A binder for this site on the YbaB/EbfC DNA-binding family protein from Micromonospora faces a mixed surface. A long helix presents tryptophans and aliphatic side chains among acidic and basic ones, so covering its nonpolar patches also means accommodating nearby charges.

Target sequence: MLGRDLDDAERWVADWSASISERAERARRLAERVAELIGSAEAAGGLVEVRVDSGGALVALHLDDRLTGWPAARVEREIMTALRRAQAGLTDRVAAAVADTVGADSETGRAVLDGYDRRFPAPDDGSPGARGAR

Starting design, a 67-residue minibinder with two helices: MLELLRRLERRLERTLERAIEEVRESGPSARRIVEAFVKDARPEYEALKPFLERMEERIERLEEEER

Predicted complex (target, then binder):
């Protein structure tokens, strides 16, 4: 009885150790892919372009000269629209990276995606999208 | 017997620590992924550790009774 319990414990630790090492490597690959992700989006018919890093920080903003003469408040709204779109697009890119590394069904993957969904919810503008398509 | 269990405990702990560090080595931008990985892995570690500790206690009592 006790000898079998010790054999079971040794097998559990060995199996768990192999599993956690493999999962850590997959999580490391996820982190590497996410670190290089860029979200990008447009607004104002392409006159406003935005890129964000994987943390959602703005890293590029382009305003077309055709915006000359627009009220500043309108330009501001278009920038914020493009920013939210770019940030929401990060979630789709992260979901693909999760599927390719830790797996879409993994608890690590779900926790990462839950964090992105919470920080960068999909826009509620009625547009069909890959994640929200009707 | 007791020494085997202590080696398994050290292996369990070291394996978790190395795994967490491997994920962290991807850089500071990996922080949220490290947090997610720990949230995934720590409950499994916490379930295994007390089991080994209880087996140690059992063996220690049996060895004392054989004296």
């Amino acid at each position: 009885m006790l000898g079998r319990d010790l054999d079971d414990a040794e097998r559990w630790v060995a199996d768990w150790s192999a599993s956690i090492s493999e999962r850590a490597e997959r999580a490391r690959r996820l982190a590497e892919r996410v670190a290089e992700l860029i979200g990008s989006a447009e607004a104002a018919g392409g006159l406003v372009e935005v890129r964000v890093d994987s943390g959602g920080a703005l890293v590029a903003l382009h305003l077309d000269d055709r915006l000359t003469g627009w009220p500043a408040a309108r330009v501001e709204r278009e920038i914020m629209t493009a920013l939210r779109r770019a940030q929401a697009g990060l979630t789709d890119r992260v979901a693909a990276a999760v599927a390719d590394t830790v797996g879409a069904d993994s608890e690590t993957g779900r926790a990462v995606l839950d964090g992105y969904d919470r920080r960068f919810p999909a826009p509620d503008d009625g547009s069909p999208g890959a994640r929200g398509a009707r | 017997m007791l020494e085997l269990l202590r080696r398994l405990e050290r292996r369990l702990e070291r394996t978790l620590e190395r795994a967490i560090e491997e994920v962290r080595e991807s850089g500071p931008s990996a922080r949220r992924i490290v947090e997610a990985f720990v949230k995934d892995a720590r409950p499994e570690y916490e379930a295994l550790k007390p089991f080994l500790e209880r087996m140690e206690e059992r063996i220690e009592r049996l060895e004392e009774e054989e004296r």

All structures and binding outcomes here are computational estimates, and none has been measured. Each candidate is made from, and compared with, the working design, meaning the best so far. Residues belong to the binder unless marked as the target's.

## Candidate 1

R11 rests on target V13, D40 pairs with target R23 and hydrogen-bonds to target T108, and R58 pairs with target D5. What does R11H/D40H/R58A do?

Predicted binding is weaker, so the starting design stays. H11 and H40 hydrogen-bond to target S17 and E107 respectively, while A58 has no steady partner. The new bonds probably cannot repay two lost salt bridges.

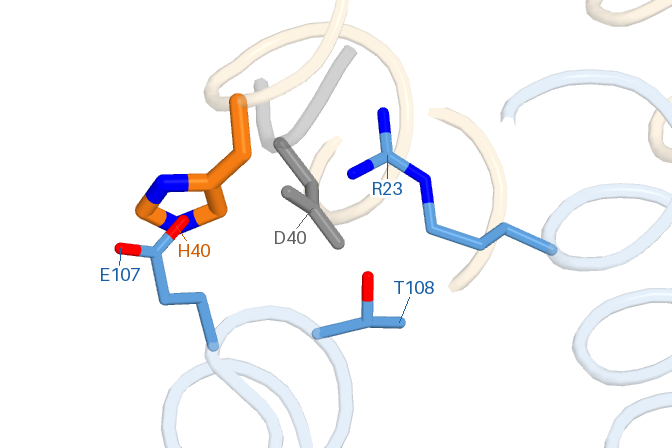
D40H is shown with the old side chain in gray, the new in orange, and target R23, E107 and T108 in blue. Each close-up shows one of several predicted models, with close polar atoms joined by dashes; a bond that most other predictions lack is treated as absent in the text.

## Candidate 2

How does M1A/E22Y/E44N fare, given that M1 touches target L6, E22 pairs with target R28, and E44 bonds to target W16 and R23?

It is predicted to be tolerated, without a gain, and is not kept. A1 only grazes target L6, but Y22 lies against target A24, E25 and R28, and N44 hydrogen-bonds to target R23. Binder E25 takes over the salt bridge to target R28. These replacements may offset the losses.

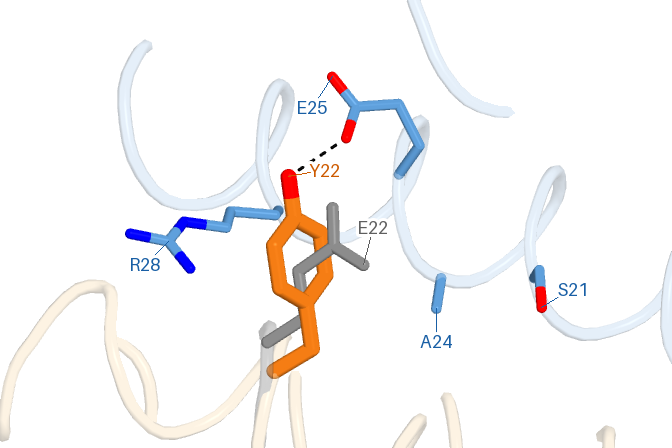
E22Y is shown with target S21, A24, E25 and R28.

## Candidate 3

E22 and E44 form salt bridges with target R28 and R23, and L62 grazes target L2. What follows from E22D/E44R/L62F?

This candidate is predicted to bind more weakly. F62 reaches target L2, but the shorter D22 hardly meets its arginine, and R44 puts positive charge beside target R23. Lost pairing and added repulsion are plausible causes.

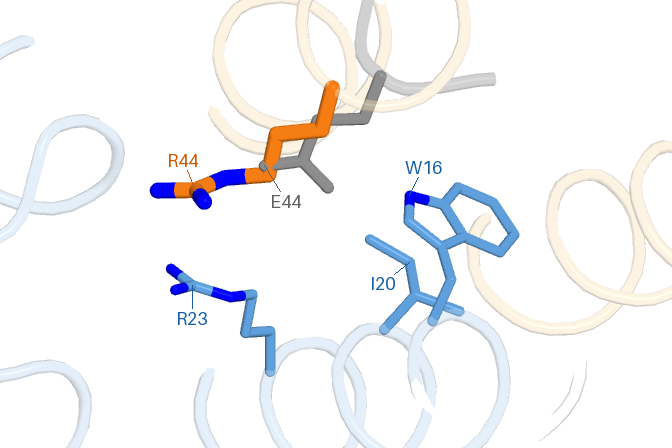
E44R is shown with target W16, I20 and R23.

## Candidate 4

On the second helix, R31 has no steady partner, F51 lies against target W12, and M55 meets target D5 and L6. What does R31D/F51R/M55L change?

Predicted binding is stronger, and this becomes the working design. R51 still lies against target W12, L55 keeps target D5, and D31 stays free. L12 and L52 gain contacts with target V13 and W12 respectively. Arginine can sit favorably against an aromatic ring, which may help, but no single mutation can be credited.

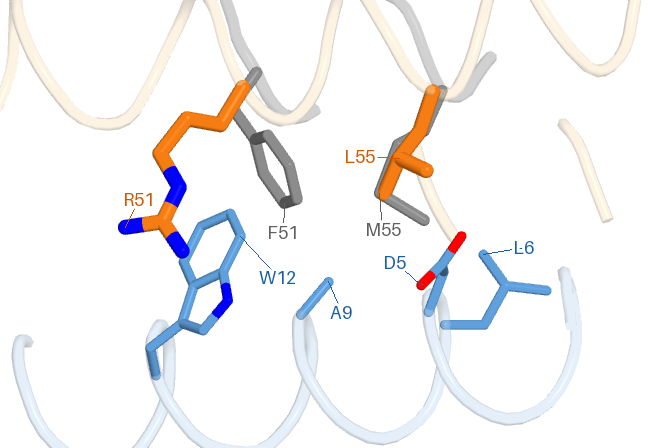
M55L and F51R are shown with target D5, L6, A9 and W12.

## Candidate 5

A30 and L62 skim target A31 and L2, while D40 links target R23 and T108. What is the effect of A30V/D40H/L62F?

The result is a large predicted loss. V30 and F62 settle against their neighbors, but H40 again trades both partners for target E107. Extra nonpolar contact apparently cannot replace the carboxylate's bonds.

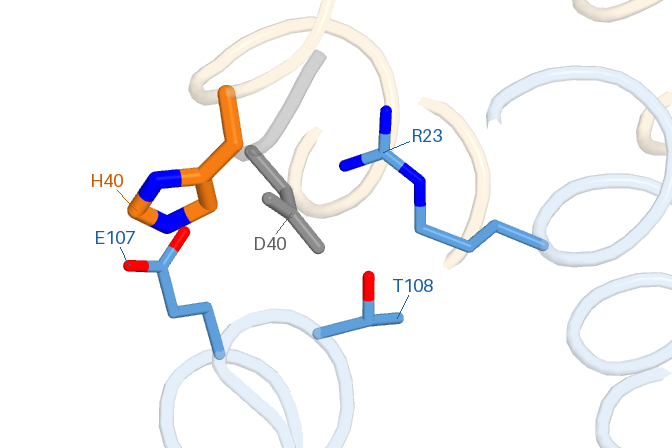
D40H is shown beside target R23, E107 and T108.

## Candidate 6

M1 touches target L6, A30 skims target A31, and A41 sits against target I20. How does M1I/A30Y/A41N compare?

It is far less likely to bind, by the model. No reliable arrangement of the complex emerges, so contacts cannot explain the result. Crowding by tyrosine, or a polar amide against target I20, are only possibilities.

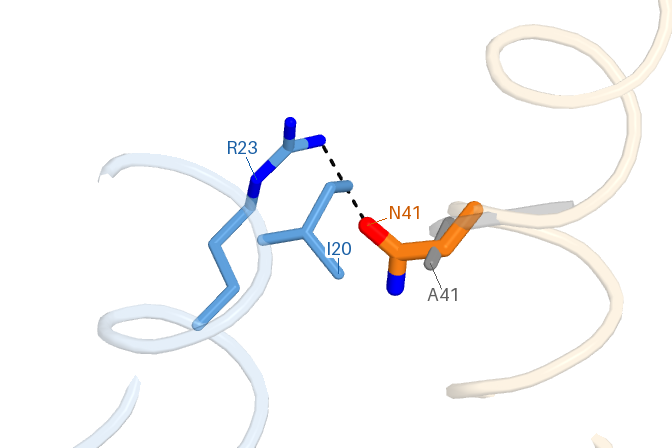
A41N is shown with target I20 and R23.

## Candidate 7

R18 and V38 lack steady target contacts, and R32 lies against the like-charged target R119. What comes of R18E/R32G/V38A?

Predicted binding is about the same, and the working design stands. None of the new residues holds a target contact. Relief of repulsion may be balanced by lost packing or by glycine's poor support for a helix.

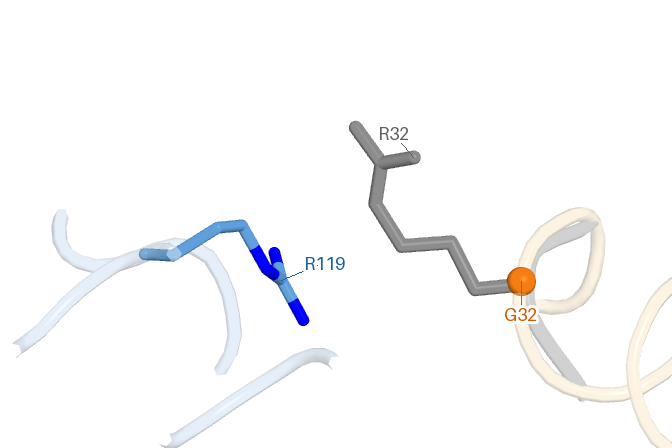
R32G is shown with target R119.

## Candidate 8

F37 spans target I20, R23 and A24, while R51 and L52 both meet target W12. What happens with F37L/R51K/L52I?

The design is predicted to bind more weakly. K51 keeps the tryptophan contact, but I52 loses it, and L37 no longer reaches target I20. Reduced coverage of these nonpolar side chains is a likely cost.

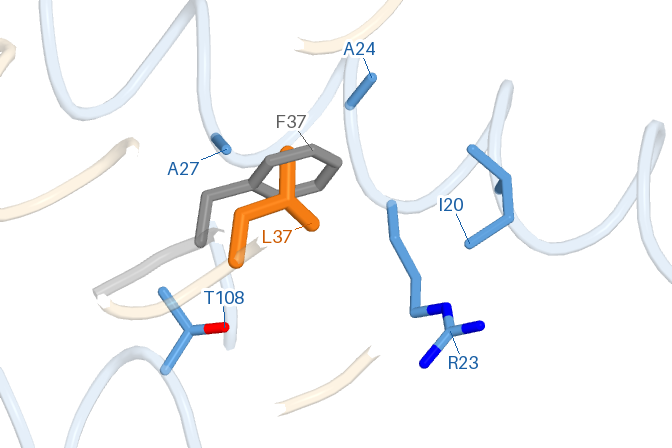
F37L is shown with target I20, R23, A24, A27 and T108.

## Candidate 9

S26 touches target A31, D40 bonds to target R23 and T108, and K49 has no steady partner. Where does S26A/D40E/K49M lead?

It is predicted to bind more tightly and becomes the working design. A26 and E40 keep those partners, M49 stays free, and A19, E22 and I59 pick up target I20, E25 and L6 respectively. Glutamate's extra reach may ease the fit, and alanine and glutamate favor helices more than the residues they replace, though the contributions cannot be separated.

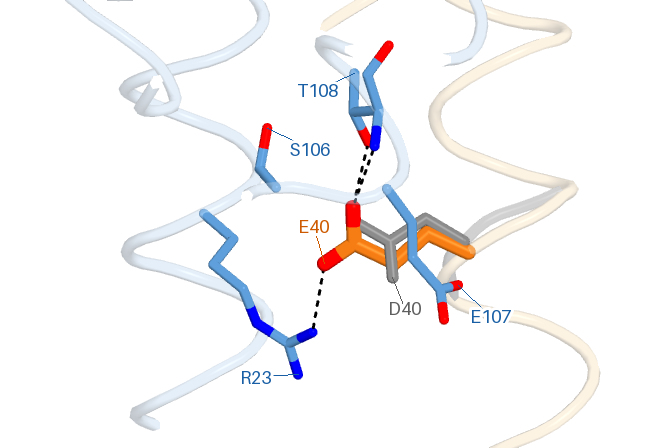
D40E is shown with target R23, S106, E107 and T108.

## Candidate 10

T15 hydrogen-bonds to target S17, A19 sits on target I20, and E44 links target W16 and R23. What does T15V/A19R/E44S bring?

Predicted binding is much weaker. V15 lacks the bonding hydroxyl, R19 shifts to target S21 and A24, and S44 bonds to target W16 but not to target R23. Lost polar links and added bulk at position 19 could both contribute.

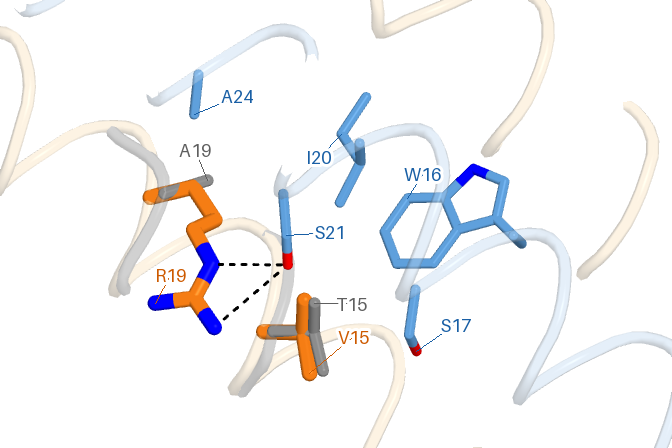
T15V and A19R are shown with target W16, S17, I20, S21 and A24.

## Candidate 11

How does L12F/E22D/L55A fare, when L12 covers target V13 and W16, E22 pairs with target R28, and L55 meets target D5 and L6?

It is predicted to be damaging. F12 adds target W12, but D22 loses the salt bridge and A55 falls out of contact. Shortening two side chains seems to cost more than the ring supplies.

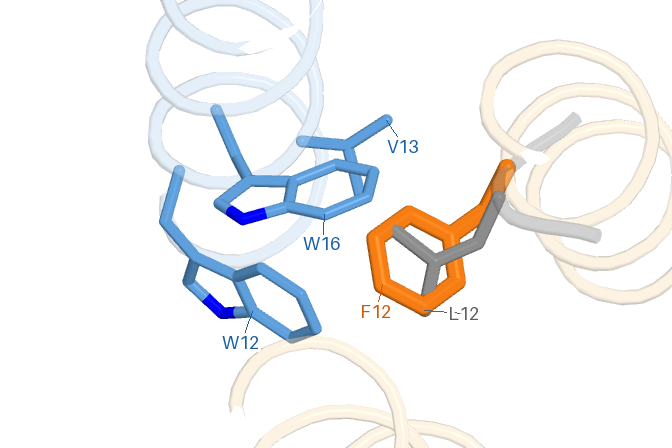
L12F is shown with target W12, V13 and W16.

## Candidate 12

R11 lies on target V13 and A14, E40 bonds to target R23 and T108, and A41 touches target I20. What results from R11N/E40K/A41L?

A large loss is predicted. K40 pairs with target E107 in place of the earlier bonds, and N11 disengages. L41 keeps target I20 while F37 loses it, which suggests crowding on top of an unfavorable charge reversal.

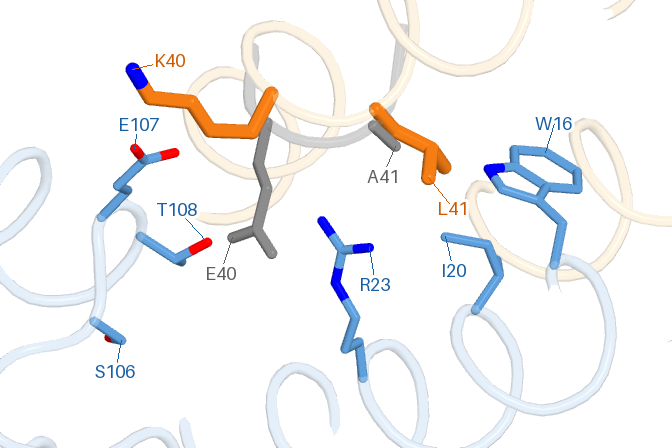
E40K and A41L are shown with target W16, I20, R23, E107 and T108.

## Candidate 13

With R11 on target V13 and A14, E40 linking target R23 and T108, and R58 paired with target D5, what does R11S/E40H/R58Y do?

The candidate is less likely to bind, by the model. H40 merely rests against target E107, and S11 and Y58 scarcely reach the target. As in candidate 1, the two missing salt bridges probably matter.

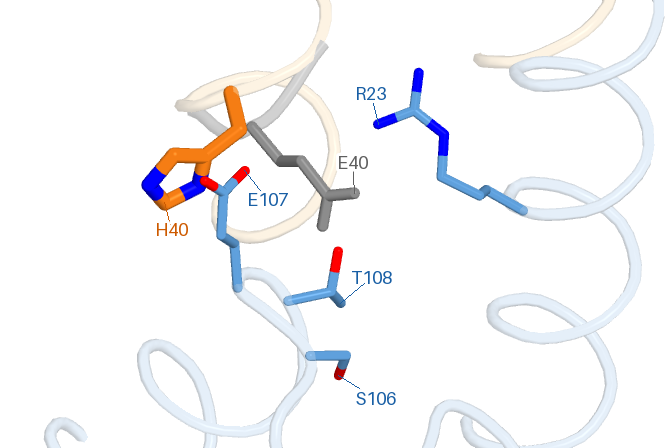
E40H is shown with target R23, S106, E107 and T108.

## Candidate 14

E44 bonds to target W16 and R23, L48 spans target W12 and W16, and R51 lies on target W12. How does E44Y/L48I/R51M turn out?

It is predicted to bind far more weakly. M51 retains its contact, but Y44 and I48 touch only target W16. The loss may reflect both the vanished polar bonds at position 44 and thinner coverage of target W12.

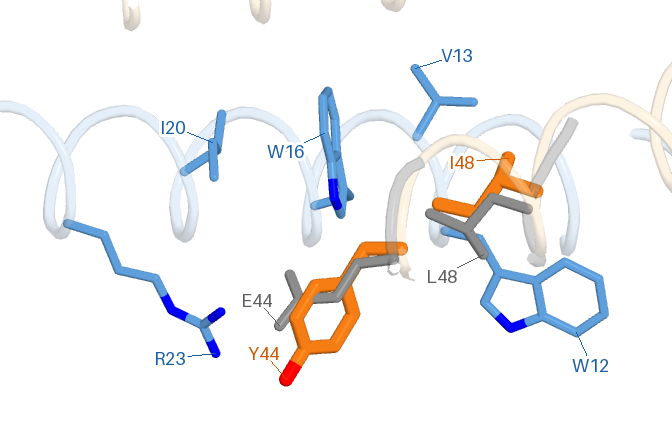
E44Y and L48I are shown with target W12, V13, W16, I20 and R23.

## Candidate 15

L8 covers target A9, E10 and V13, while E22 and E44 pair with target R28 and R23. What follows from L8V/E22D/E44P?

Predicted binding falls sharply. V8 keeps only target V13, and both salt bridges disappear. Proline, which lacks a backbone amide hydrogen, may also distort the second helix.

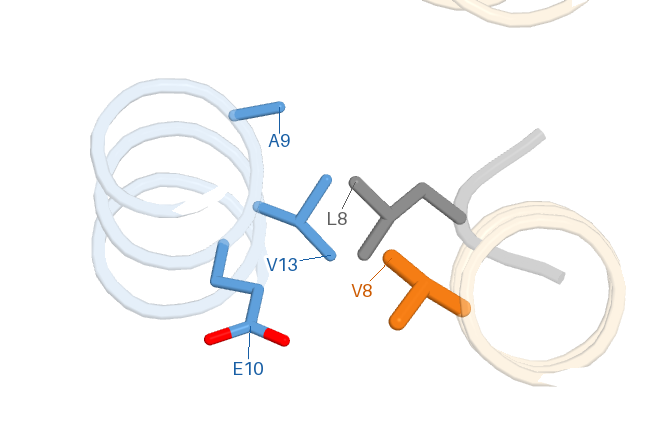
L8V is shown with target A9, E10 and V13.

## Candidate 16

M1 now only brushes target L6, A19 sits on target I20, and L48 meets target W12 and W16. What is the effect of M1Y/A19F/L48V?

The set is predicted to be severely damaging. Y1 rests on target L6 and F19 spreads over target I20, S21 and A24, but V48 loses both tryptophans. That gap is a likely cost, and the bulky F19 may disturb the fit despite touching more residues.

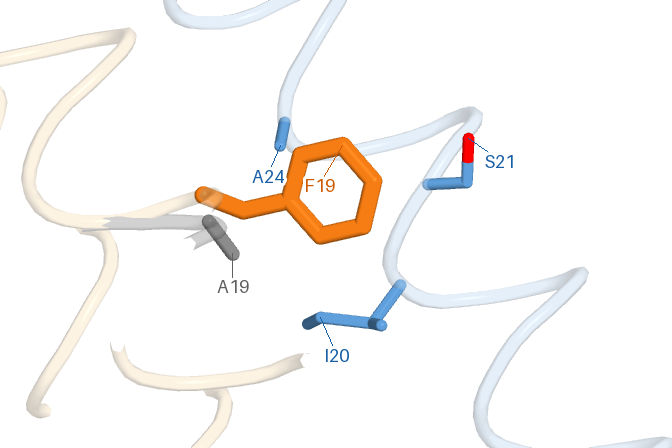
A19F is shown with target I20, S21 and A24.

## Candidate 17

L16 touches target W16, V23 meets target A24 and A27, and L52 lies on target W12 and V13. How does L16K/V23I/L52Y compare?

Predicted binding is weaker. I23 keeps both alanines, whereas K16 and Y52 only graze their tryptophans. Poorer packing around those rings is the likelier explanation.

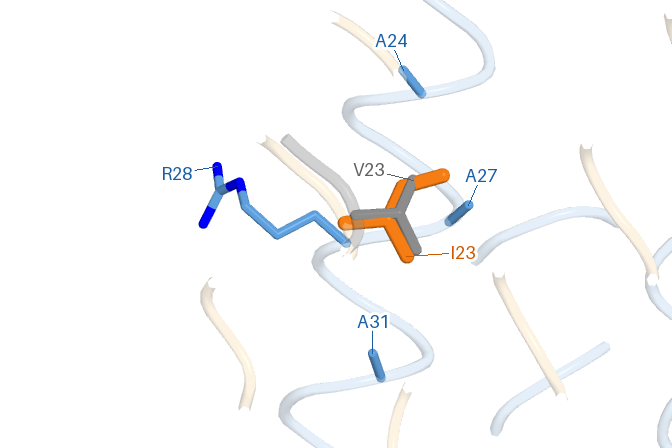
V23I is shown with target A24, A27, R28 and A31.

## Candidate 18

E22 pairs with target R28, V23 meets target A24 and A27, and I33 covers target L30, A31 and V34. What comes of E22D/V23F/I33H?

The model makes it much less likely to bind. D22 loses the salt bridge, F23 shifts to target A27 and R28, and H33 exchanges target V34 for target V112. A bulky ring at position 23 and a polar one in a nonpolar patch may compound the lost pairing.

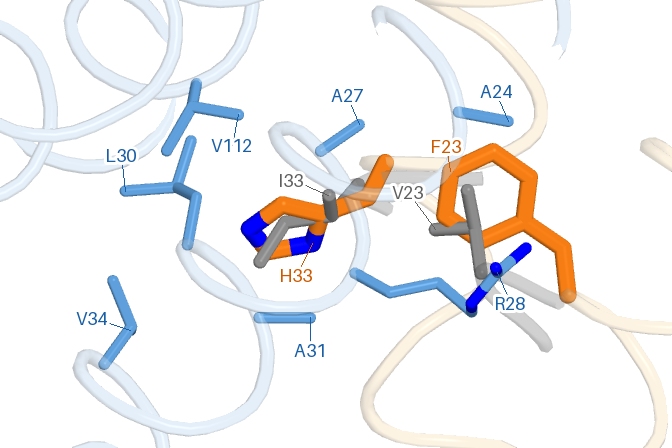
I33H and V23F are shown with target A24, A27, R28, L30, A31, V34 and V112.

## What the predictions favor

The best design is candidate 9, which carries R31D/F51R/M55L together with S26A/D40E/K49M. It is predicted to bind far more tightly than the start, and its interface is modelled with confidence.

Final sequence: MLELLRRLERRLERTLERAIEEVREAGPSADRIVEAFVKEARPEYEALMPRLERLEERIERLEEEER

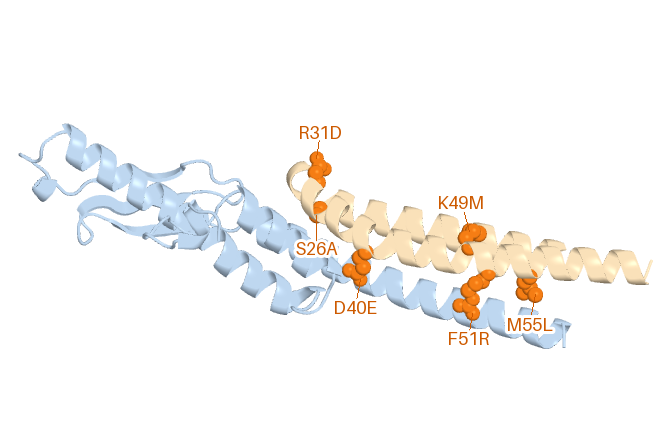
The final complex is shown with the target in pale blue, the binder in pale orange, and side chains that differ from the start as orange spheres.

Because mutations always come in groups, preferences at single positions are inferences. The predictions favor continuous nonpolar coverage of the target's long helix. Leucines at binder positions 8, 12, 16, 48 and 52 surround target W12, V13 and W16, joined by Y45 and R51, while L55 extends the coverage to target L6. Farther along, F37 covers target I20 and A24, and I33 meets target L30 and V34. Alanine appears to suit positions 19 and 41, close against target I20.

The favored polar contacts center on target R23. Position 40 does best with a carboxylate that links it to target T108, glutamate in the best design. Position 44 seems to need a polar bond to the same arginine, supplied by glutamate or, in one tolerated candidate, asparagine. Position 22 favors enough length to reach target R28, as glutamate and tyrosine have. The best design also keeps T15 bonded to target S17 and R58 paired with target D5.

The predictions argue against histidine or lysine at binder position 40, aspartate at 22, residues at 44 that cannot bond to target R23, larger side chains at 19 and 41, and replacements that withdraw from the target's tryptophans. New contacts elsewhere do not appear to make up for these losses.